# Fitting a Nanobody to Phosphohistidine Phosphatase

A methionine projected from a helix of the *Sulfuricurvum* phosphohistidine phosphatase, amid a site of helices and a loop rich in charged residues. This site was the target of a 120-residue nanobody. None of the binders was made or tested, and all structures and outcomes were computed.

Target: MHMKTLYLIRHAKSDRNDPSLSDYDRPLNKRGMNDAPLMGSILLKSGIHPDLILSSPALRAKTTAIAIAQALSYPTDSIRYDHALYASDVETILTLIRDVPVSVDTLFVFGHNPEFTECANLIMGGNIDNIPTCGVVAMRLKNDSWESIGENSAELRGFDFPKKHG

Starting nanobody: QVQLQESGGGLVQPGGSLRLSCAASGSTSGILYLGWYRQDPGKGRELVALIDFFGFTNYAGSVKGRFTISRDNAKNTVYLEMSSLKPEDTAVYYCNAIAAVNEYGNEYFWGQGTQVTVSS

Predicted structure:
Amino acid sequence: MHMKTLYLIRHAKSDRNDPSLSDYDRPLNKRGMNDAPLMGSILLKSGIHPDLILSSPALRAKTTAIAIAQALSYPTDSIRYDHALYASDVETILTLIRDVPVSVDTLFVFGHNPEFTECANLIMGGNIDNIPTCGVVAMRLKNDSWESIGENSAELRGFDFPKKHG
Amino acid sequence: QVQLQESGGGLVQPGGSLRLSCAASGSTSGILYLGWYRQDPGKGRELVALIDFFGFTNYAGSVKGRFTISRDNAKNTVYLEMSSLKPEDTAVYYCNAIAAVNEYGNEYFWGQGTQVTVSS
Repeated sequence: MHMKTLYLIRHAKSDRNDPSLSDYDRPLNKRGMNDAPLMGSILLKSGIHPDLILSSPALRAKTTAIAIAQALSYPTDSIRYDHALYASDVETILTLIRDVPVSVDTLFVFGHNPEFTECANLIMGGNIDNIPTCGVVAMRLKNDSWESIGENSAELRGFDFPKKHG
Repeated sequence: QVQLQESGGGLVQPGGSLRLSCAASGSTSGILYLGWYRQDPGKGRELVALIDFFGFTNYAGSVKGRFTISRDNAKNTVYLEMSSLKPEDTAVYYCNAIAAVNEYGNEYFWGQGTQVTVSS
């Protein structure tokens, strides 16, 4: 049986204070630089290893994805960036996930709110108020098929974030 | 306070190479990202390449495979090796340091810029 597990991961905490930079280029702040490897170490300790990482190419998402990939010994050059995950919406995210190869059992997707919170709630039929920065929502697909992902198609398996760990 | 001094710009033919250098001095212990942005006249600054706190490199898609960022920690200097240069790489290149002010806030430091011109 090839269980399909989706991890939606919001980028770590970023800075908003330089008007000369575009939103796309907003960097992580110091909290975010500490939180990303922390969450990576927690995932490693839990025995979690992705088969594929998709990420928004925005700097804050890319930096988060690289830090977590490094913690998990996932080759950082194998991270796939898709601009559709930047300033996205639920339907776009679902479409991307449906195209994931059947050989992938564990999928990480790095992106942004509010669409990640909305997407998680749709998929699992839940009501998470907010996925915090560097928050991780783990969901198991009911039919073990990426193509079938949609409303009420998965069960929550875990919801973790930096503040739970100090 | 971080001070940044760029060098290495100039005029080069298409397909040519240049090496930019940026020496960082002052209060450098809080730097989270160090690297390069560029700016065309009348446009905003565009990320070119950064080295983050963990030592990982980040490149704009338009330069990946052609540009290489590196640093010499002993000299507090970051380098941008530019190869296979194209006319669209013509810009003012700014050295950039992004440093933590506190746990949540960043401060941004910029060099004065160095002109790179790629034309036949």

Residues are numbered sequentially along each chain, without an antibody numbering scheme. Each mutant was built from, and compared with, the best design up to that point, called the parent sequence.

## 1. Y104D

In the binder's CDR3, Y104 lay against target K13 and R31, and its backbone hydrogen-bonded to target N29. Y104D was predicted to weaken binding greatly. No reliable pose emerged. Aspartate can pair with basic residues, but in this sequence it may not have compensated for the lost ring.

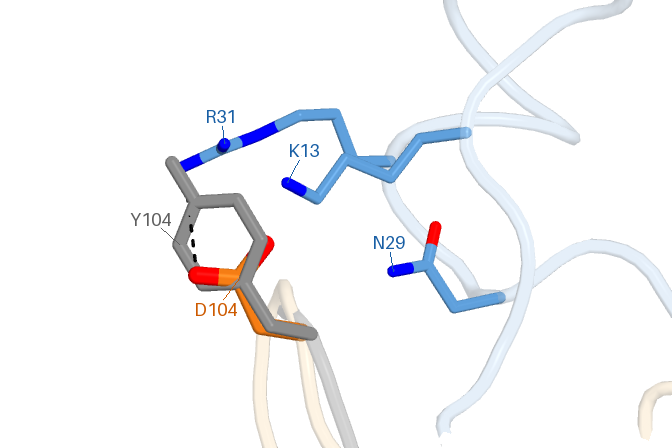
Y104D beside target K13, N29 and R31, with the old side chain gray, the new one orange and target residues blue. Only one of the repeated predictions is pictured each time, with dashes for its possible hydrogen bonds; only those that persist from model to model count as bonds in the text.

## 2. Y33S+Y104W

The binder's Y33, in CDR1, rested on target P27, M33, L59 and T63, hydrogen-bonding to T63 and the L28 backbone. It became serine, while Y104, beside target K13 and R31, became tryptophan. The predicted hold on the target was far looser, with no dependable pose. Serine probably could not span the tyrosine's contacts, although either mutation could have been responsible.

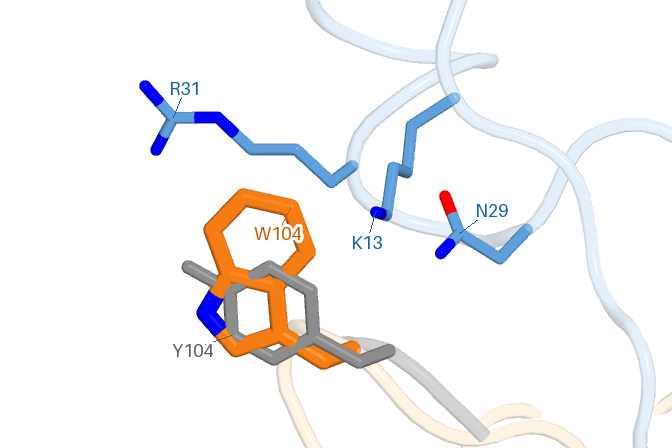
Y104W with target K13, N29 and R31.

## 3. L32Y

L32, in the binder's CDR1, fitted against target N29, K30 and M33, where the loop entered a helix. Versus the parent sequence, L32Y was predicted to bind far worse. Its placement was uncertain, but a rigid aromatic ring may have been too bulky for this junction.

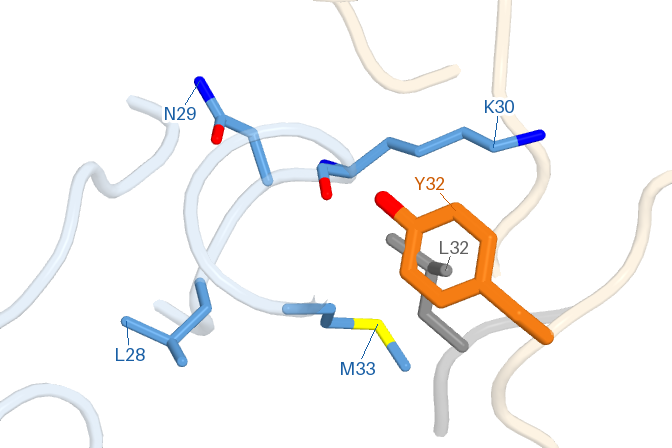
L32Y with target L28, N29, K30 and M33.

## 4. Y59R+Y108H

The binder's Y59, in CDR2, grazed target K62. Y108, in CDR3, hydrogen-bonded to target D15 and covered D15, D18, L21 and P27. Y59R+Y108H was likely a much poorer binder than the parent sequence, and the prediction gave no settled pose. Arginine might have repelled K62, or histidine might have covered too little of the loop.

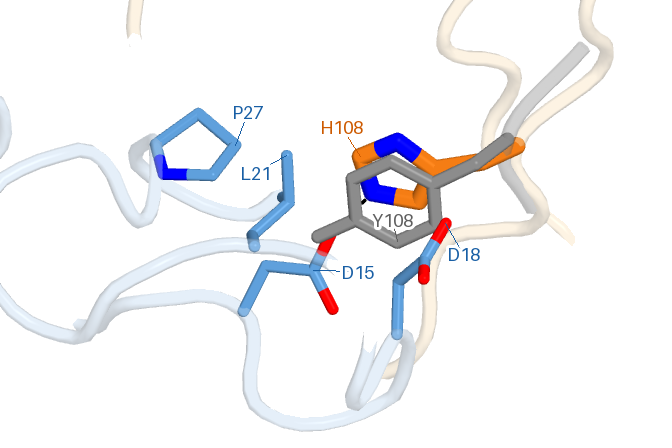
Y108H with target D15, D18, L21 and P27.

## 5. L32W+Y104W

Tryptophan replaced both the binder's L32, next to target N29, K30 and M33, and its Y104, next to target K13 and R31. This form was predicted to grip the target far less tightly and could not be placed reliably. Crowding at position 32 would agree with L32Y, but Y104W was never examined alone.

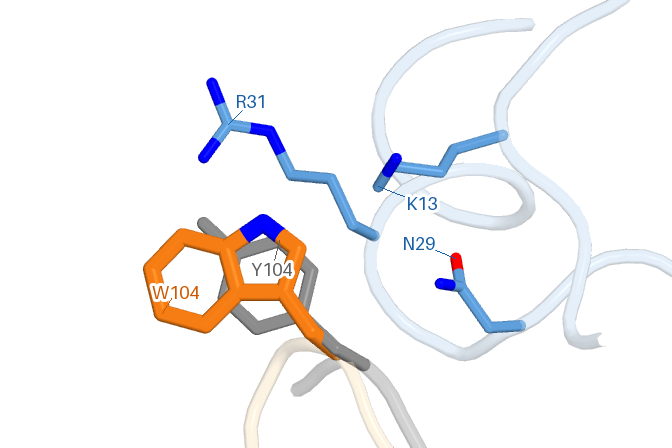
Y104W beside target K13, N29 and R31.

## 6. F56L+N106K

The binder's F56, in CDR2, lay on target I66 and Q70. N106, in CDR3, nestled against target D15 and N29, with hydrogen bonds to D15 through its own backbone and to the backbone of L28. The modelled interaction of F56L+N106K lost much of the parent's strength. No convincing pose remained. Lysine may have been too long for the asparagine's niche, or leucine too small to replace the ring.

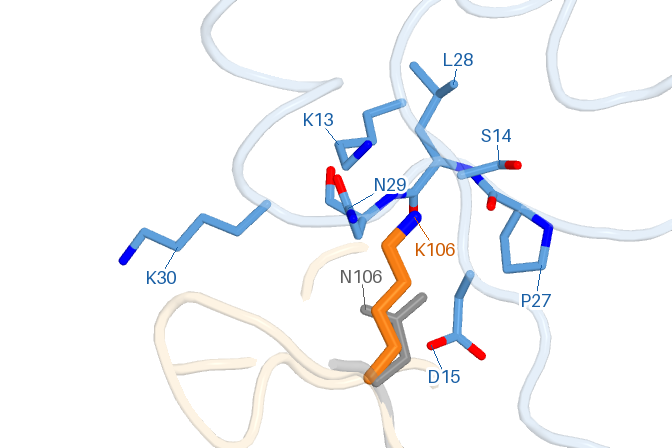
N106K, overlaid on the parent's pose, with target K13, D15, L28 and N29.

## 7. D52Q

The binder's D52, in CDR2, only brushed target M33 and T63. D52Q was predicted to weaken binding. Glutamine settled against M33, and the binder's framework gained contacts with target S20 and D25. However, binder L32 left M33, and binder Y33 lost both its contact with target L59 and its hydrogen bond to T63. The longer side chain apparently displaced useful neighbors.

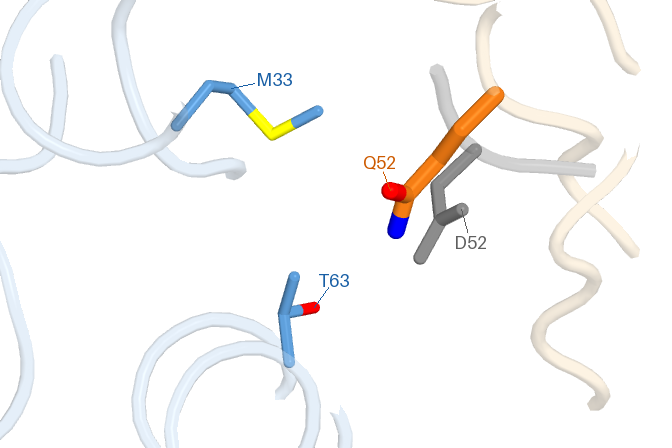
D52Q with target M33 and T63.

## 8. I98L+N106D

In the binder's CDR3, I98 touched target P27, while N106 bonded to target D15 and L28. With I98L+N106D, the predicted hold was far looser, and no pose was trustworthy. Aspartate would bring a negative charge near D15 and cannot donate a side-chain hydrogen bond, although the reshaping of position 98 could also have contributed.

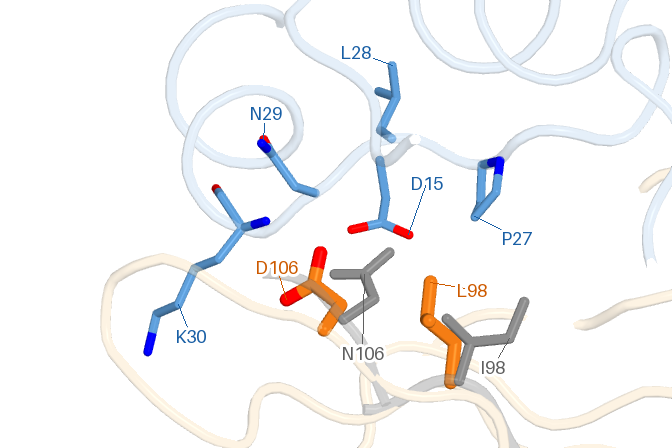
I98L+N106D, overlaid on the parent's pose, with target D15, P27, L28 and N29.

## 9. F54W+N58H

In the binder's CDR2, F54 lay on target M33 and P37, while N58 skimmed target L59, K62 and I66. Versus the parent sequence, F54W+N58H was predicted to bind better, and it became the new parent.

W54 kept the old contacts and reached target T63 and A67, while H58 settled on L59, K62 and T63. Binder L47 also met target L59, and the backbone of binder Y59 hydrogen-bonded to K62. The larger rings probably filled spare room along the helices, but their contributions were not separated.

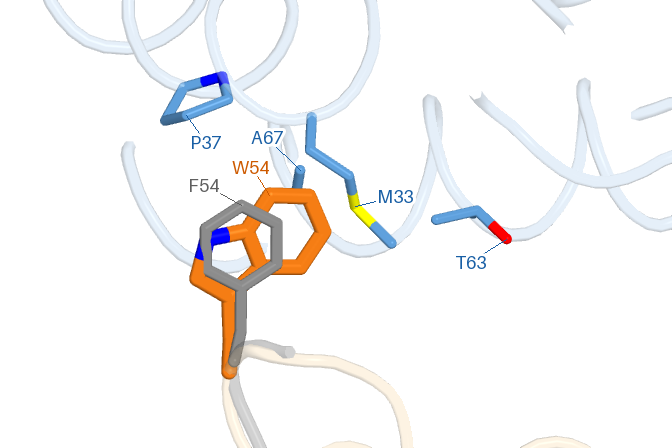
F54W with target M33, P37, T63 and A67.

## 10. Y33W+I98V

The binder's Y33 and I98 both touched target P27, and Y33 also hydrogen-bonded to target L28 and T63. Y33W+I98V was, by prediction, a poorer binder than the new parent sequence. Tryptophan preserved the packing and the L28 bond but lost the T63 bond, presumably for want of a hydroxyl. The shorter valine made no lasting target contact, and binder L47 left target L59. Any of these losses could have mattered.

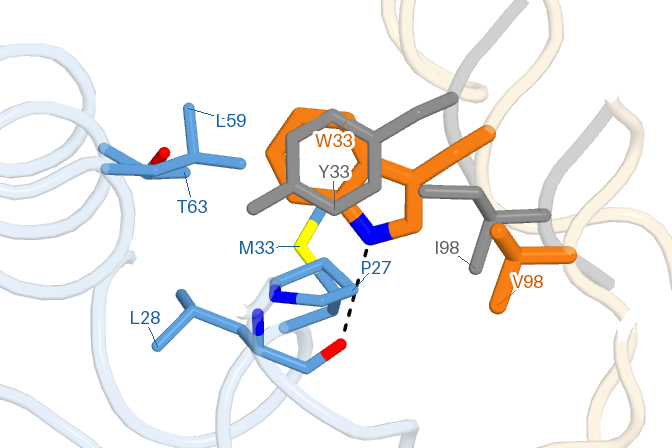
Y33W+I98V with target P27, L28, M33, L59 and T63.

## 11. Y33L+E103D

The binder's Y33 bridged target L28 and T63. E103, in CDR3, made backbone-to-backbone hydrogen bonds with target K30 and R31, and a salt bridge with R31. The Y33L+E103D form was expected to grip far less tightly, and its pose was unresolved. Leucine lacks a hydrogen-bonding side chain, and the shorter acid may have reached R31 poorly.

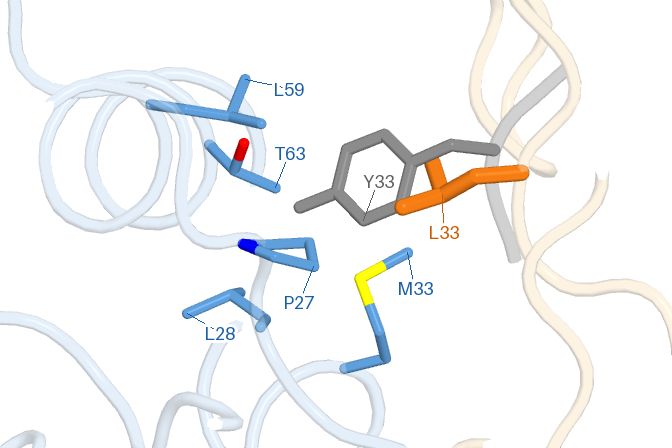
Y33L with target P27, L28, M33, L59 and T63.

## 12. W54I+N106K

The binder's W54 spanned target M33, P37, T63 and A67, while N106 sat against target D15 and N29. The computed interaction of W54I+N106K fell far below the parent's strength, without a credible pose. Isoleucine offered less surface than the indole ring, and lysine may again have fitted the loop badly.

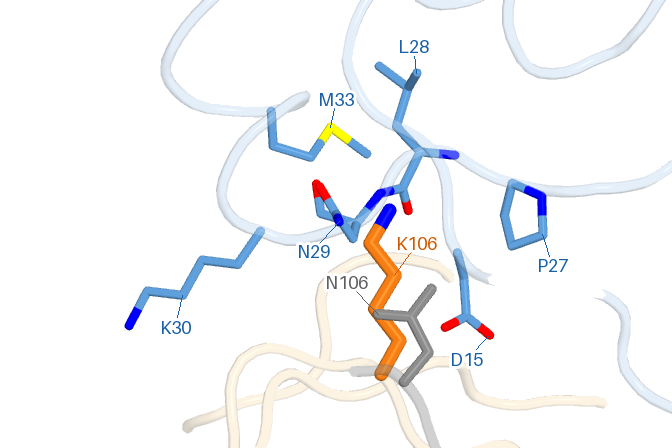
N106K, overlaid on the parent's pose, with target D15, P27, L28 and N29.

## 13. L32F+Y33D

The binder's L32 touched target N29 and M33, and its neighbor Y33 lay among target P27, M33, L59 and T63. L32F+Y33D was predicted to weaken binding greatly. No firm placement was found. A ring at position 32 may have caused crowding, while aspartate would put a charge on a largely nonpolar surface.

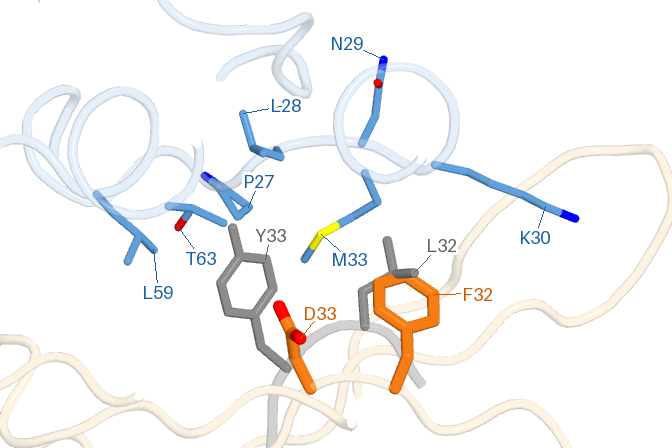
L32F+Y33D, overlaid on the parent's pose, with target P27, N29, M33, L59 and T63.

## 14. Y104D+G105N

The binder's Y104 lay against target K13 and R31 and hydrogen-bonded to N29 and R31, while G105 grazed target D15. With Y104D+G105N, the predicted hold was tighter, and this mutant became the parent sequence.

D104 kept the backbone bond to N29 and formed a salt bridge with R31, whereas N105 merely brushed target N17. Binder L47 and L50 lost touch with target L59, and L47 lost its hydrogen bond to target D25. The salt bridge plausibly helped, yet Y104D alone had fared badly in the starting design. The difference could have come from N105, which is less flexible than glycine, or from the inherited F54W+N58H.

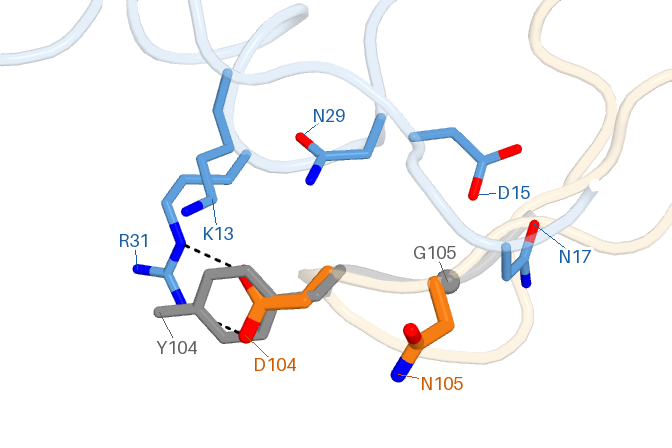
Y104D+G105N with target K13, D15, N17, N29 and R31.

## 15. F53M

The binder's F53, in CDR2, made only glancing contact with target M33. Versus the parent sequence, F53M was predicted to bind better, and it was retained. The new methionine fitted against M33, probably because its flexible chain could follow a surface that the rigid ring could not.

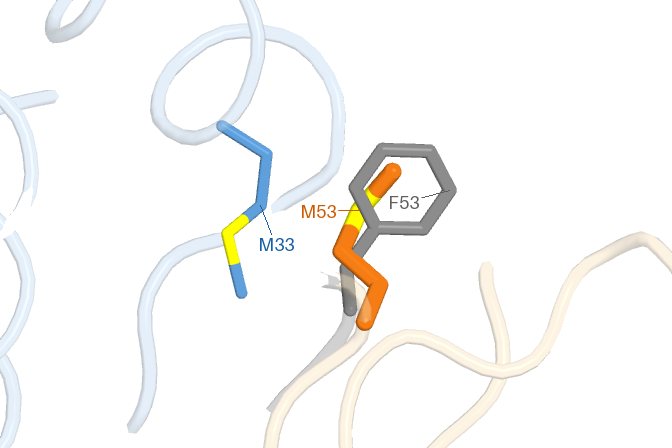
F53M with target M33.

## The final design

The best design carried F53M+F54W+N58H+Y104D+G105N. It was predicted to bind far better than the starting nanobody, with a confidently modelled interface.

Final sequence: QVQLQESGGGLVQPGGSLRLSCAASGSTSGILYLGWYRQDPGKGRELVALIDMWGFTHYAGSVKGRFTISRDNAKNTVYLEMSSLKPEDTAVYYCNAIAAVNEDNNEYFWGQGTQVTVSS

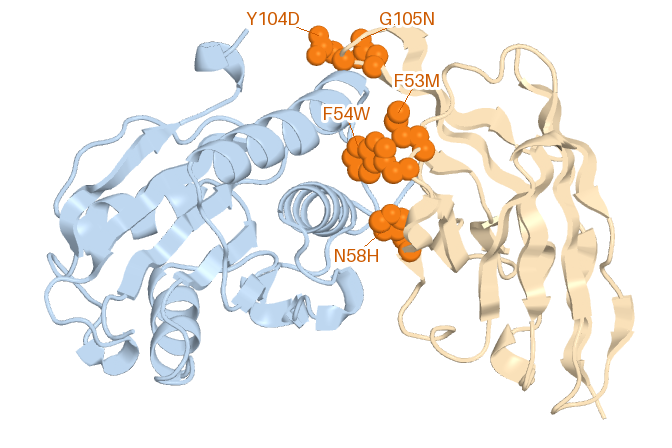
The final complex, with the target pale blue, the binder pale orange and side chains that differ from the start as orange spheres.

## What the target wanted

The predictions favored nonpolar packing around target M33, supplied by binder L32, Y33, M53 and W54. Tyrosine suited position 33, where it also hydrogen-bonded to target L28 and T63. The rings of binder W54, F56 and H58 covered the helical surface from target L59 to Q70.

Along the target's loop and the adjoining helix, the predictions favored compact polar residues flanked by packing groups. Binder N106 bonded to target D15 and L28, and binder I98 and Y108 covered target P27. The backbone of binder E103 paired with target K30 and R31. An acid at binder position 104 engaged R31, but was favored only alongside N105, W54 and H58.

The predictions argued against aromatic residues at binder position 32, replacement of Y33, glutamine at 52 and a charge at 106. Only L32Y and D52Q were isolated among these, so the other cautions rested on paired mutations.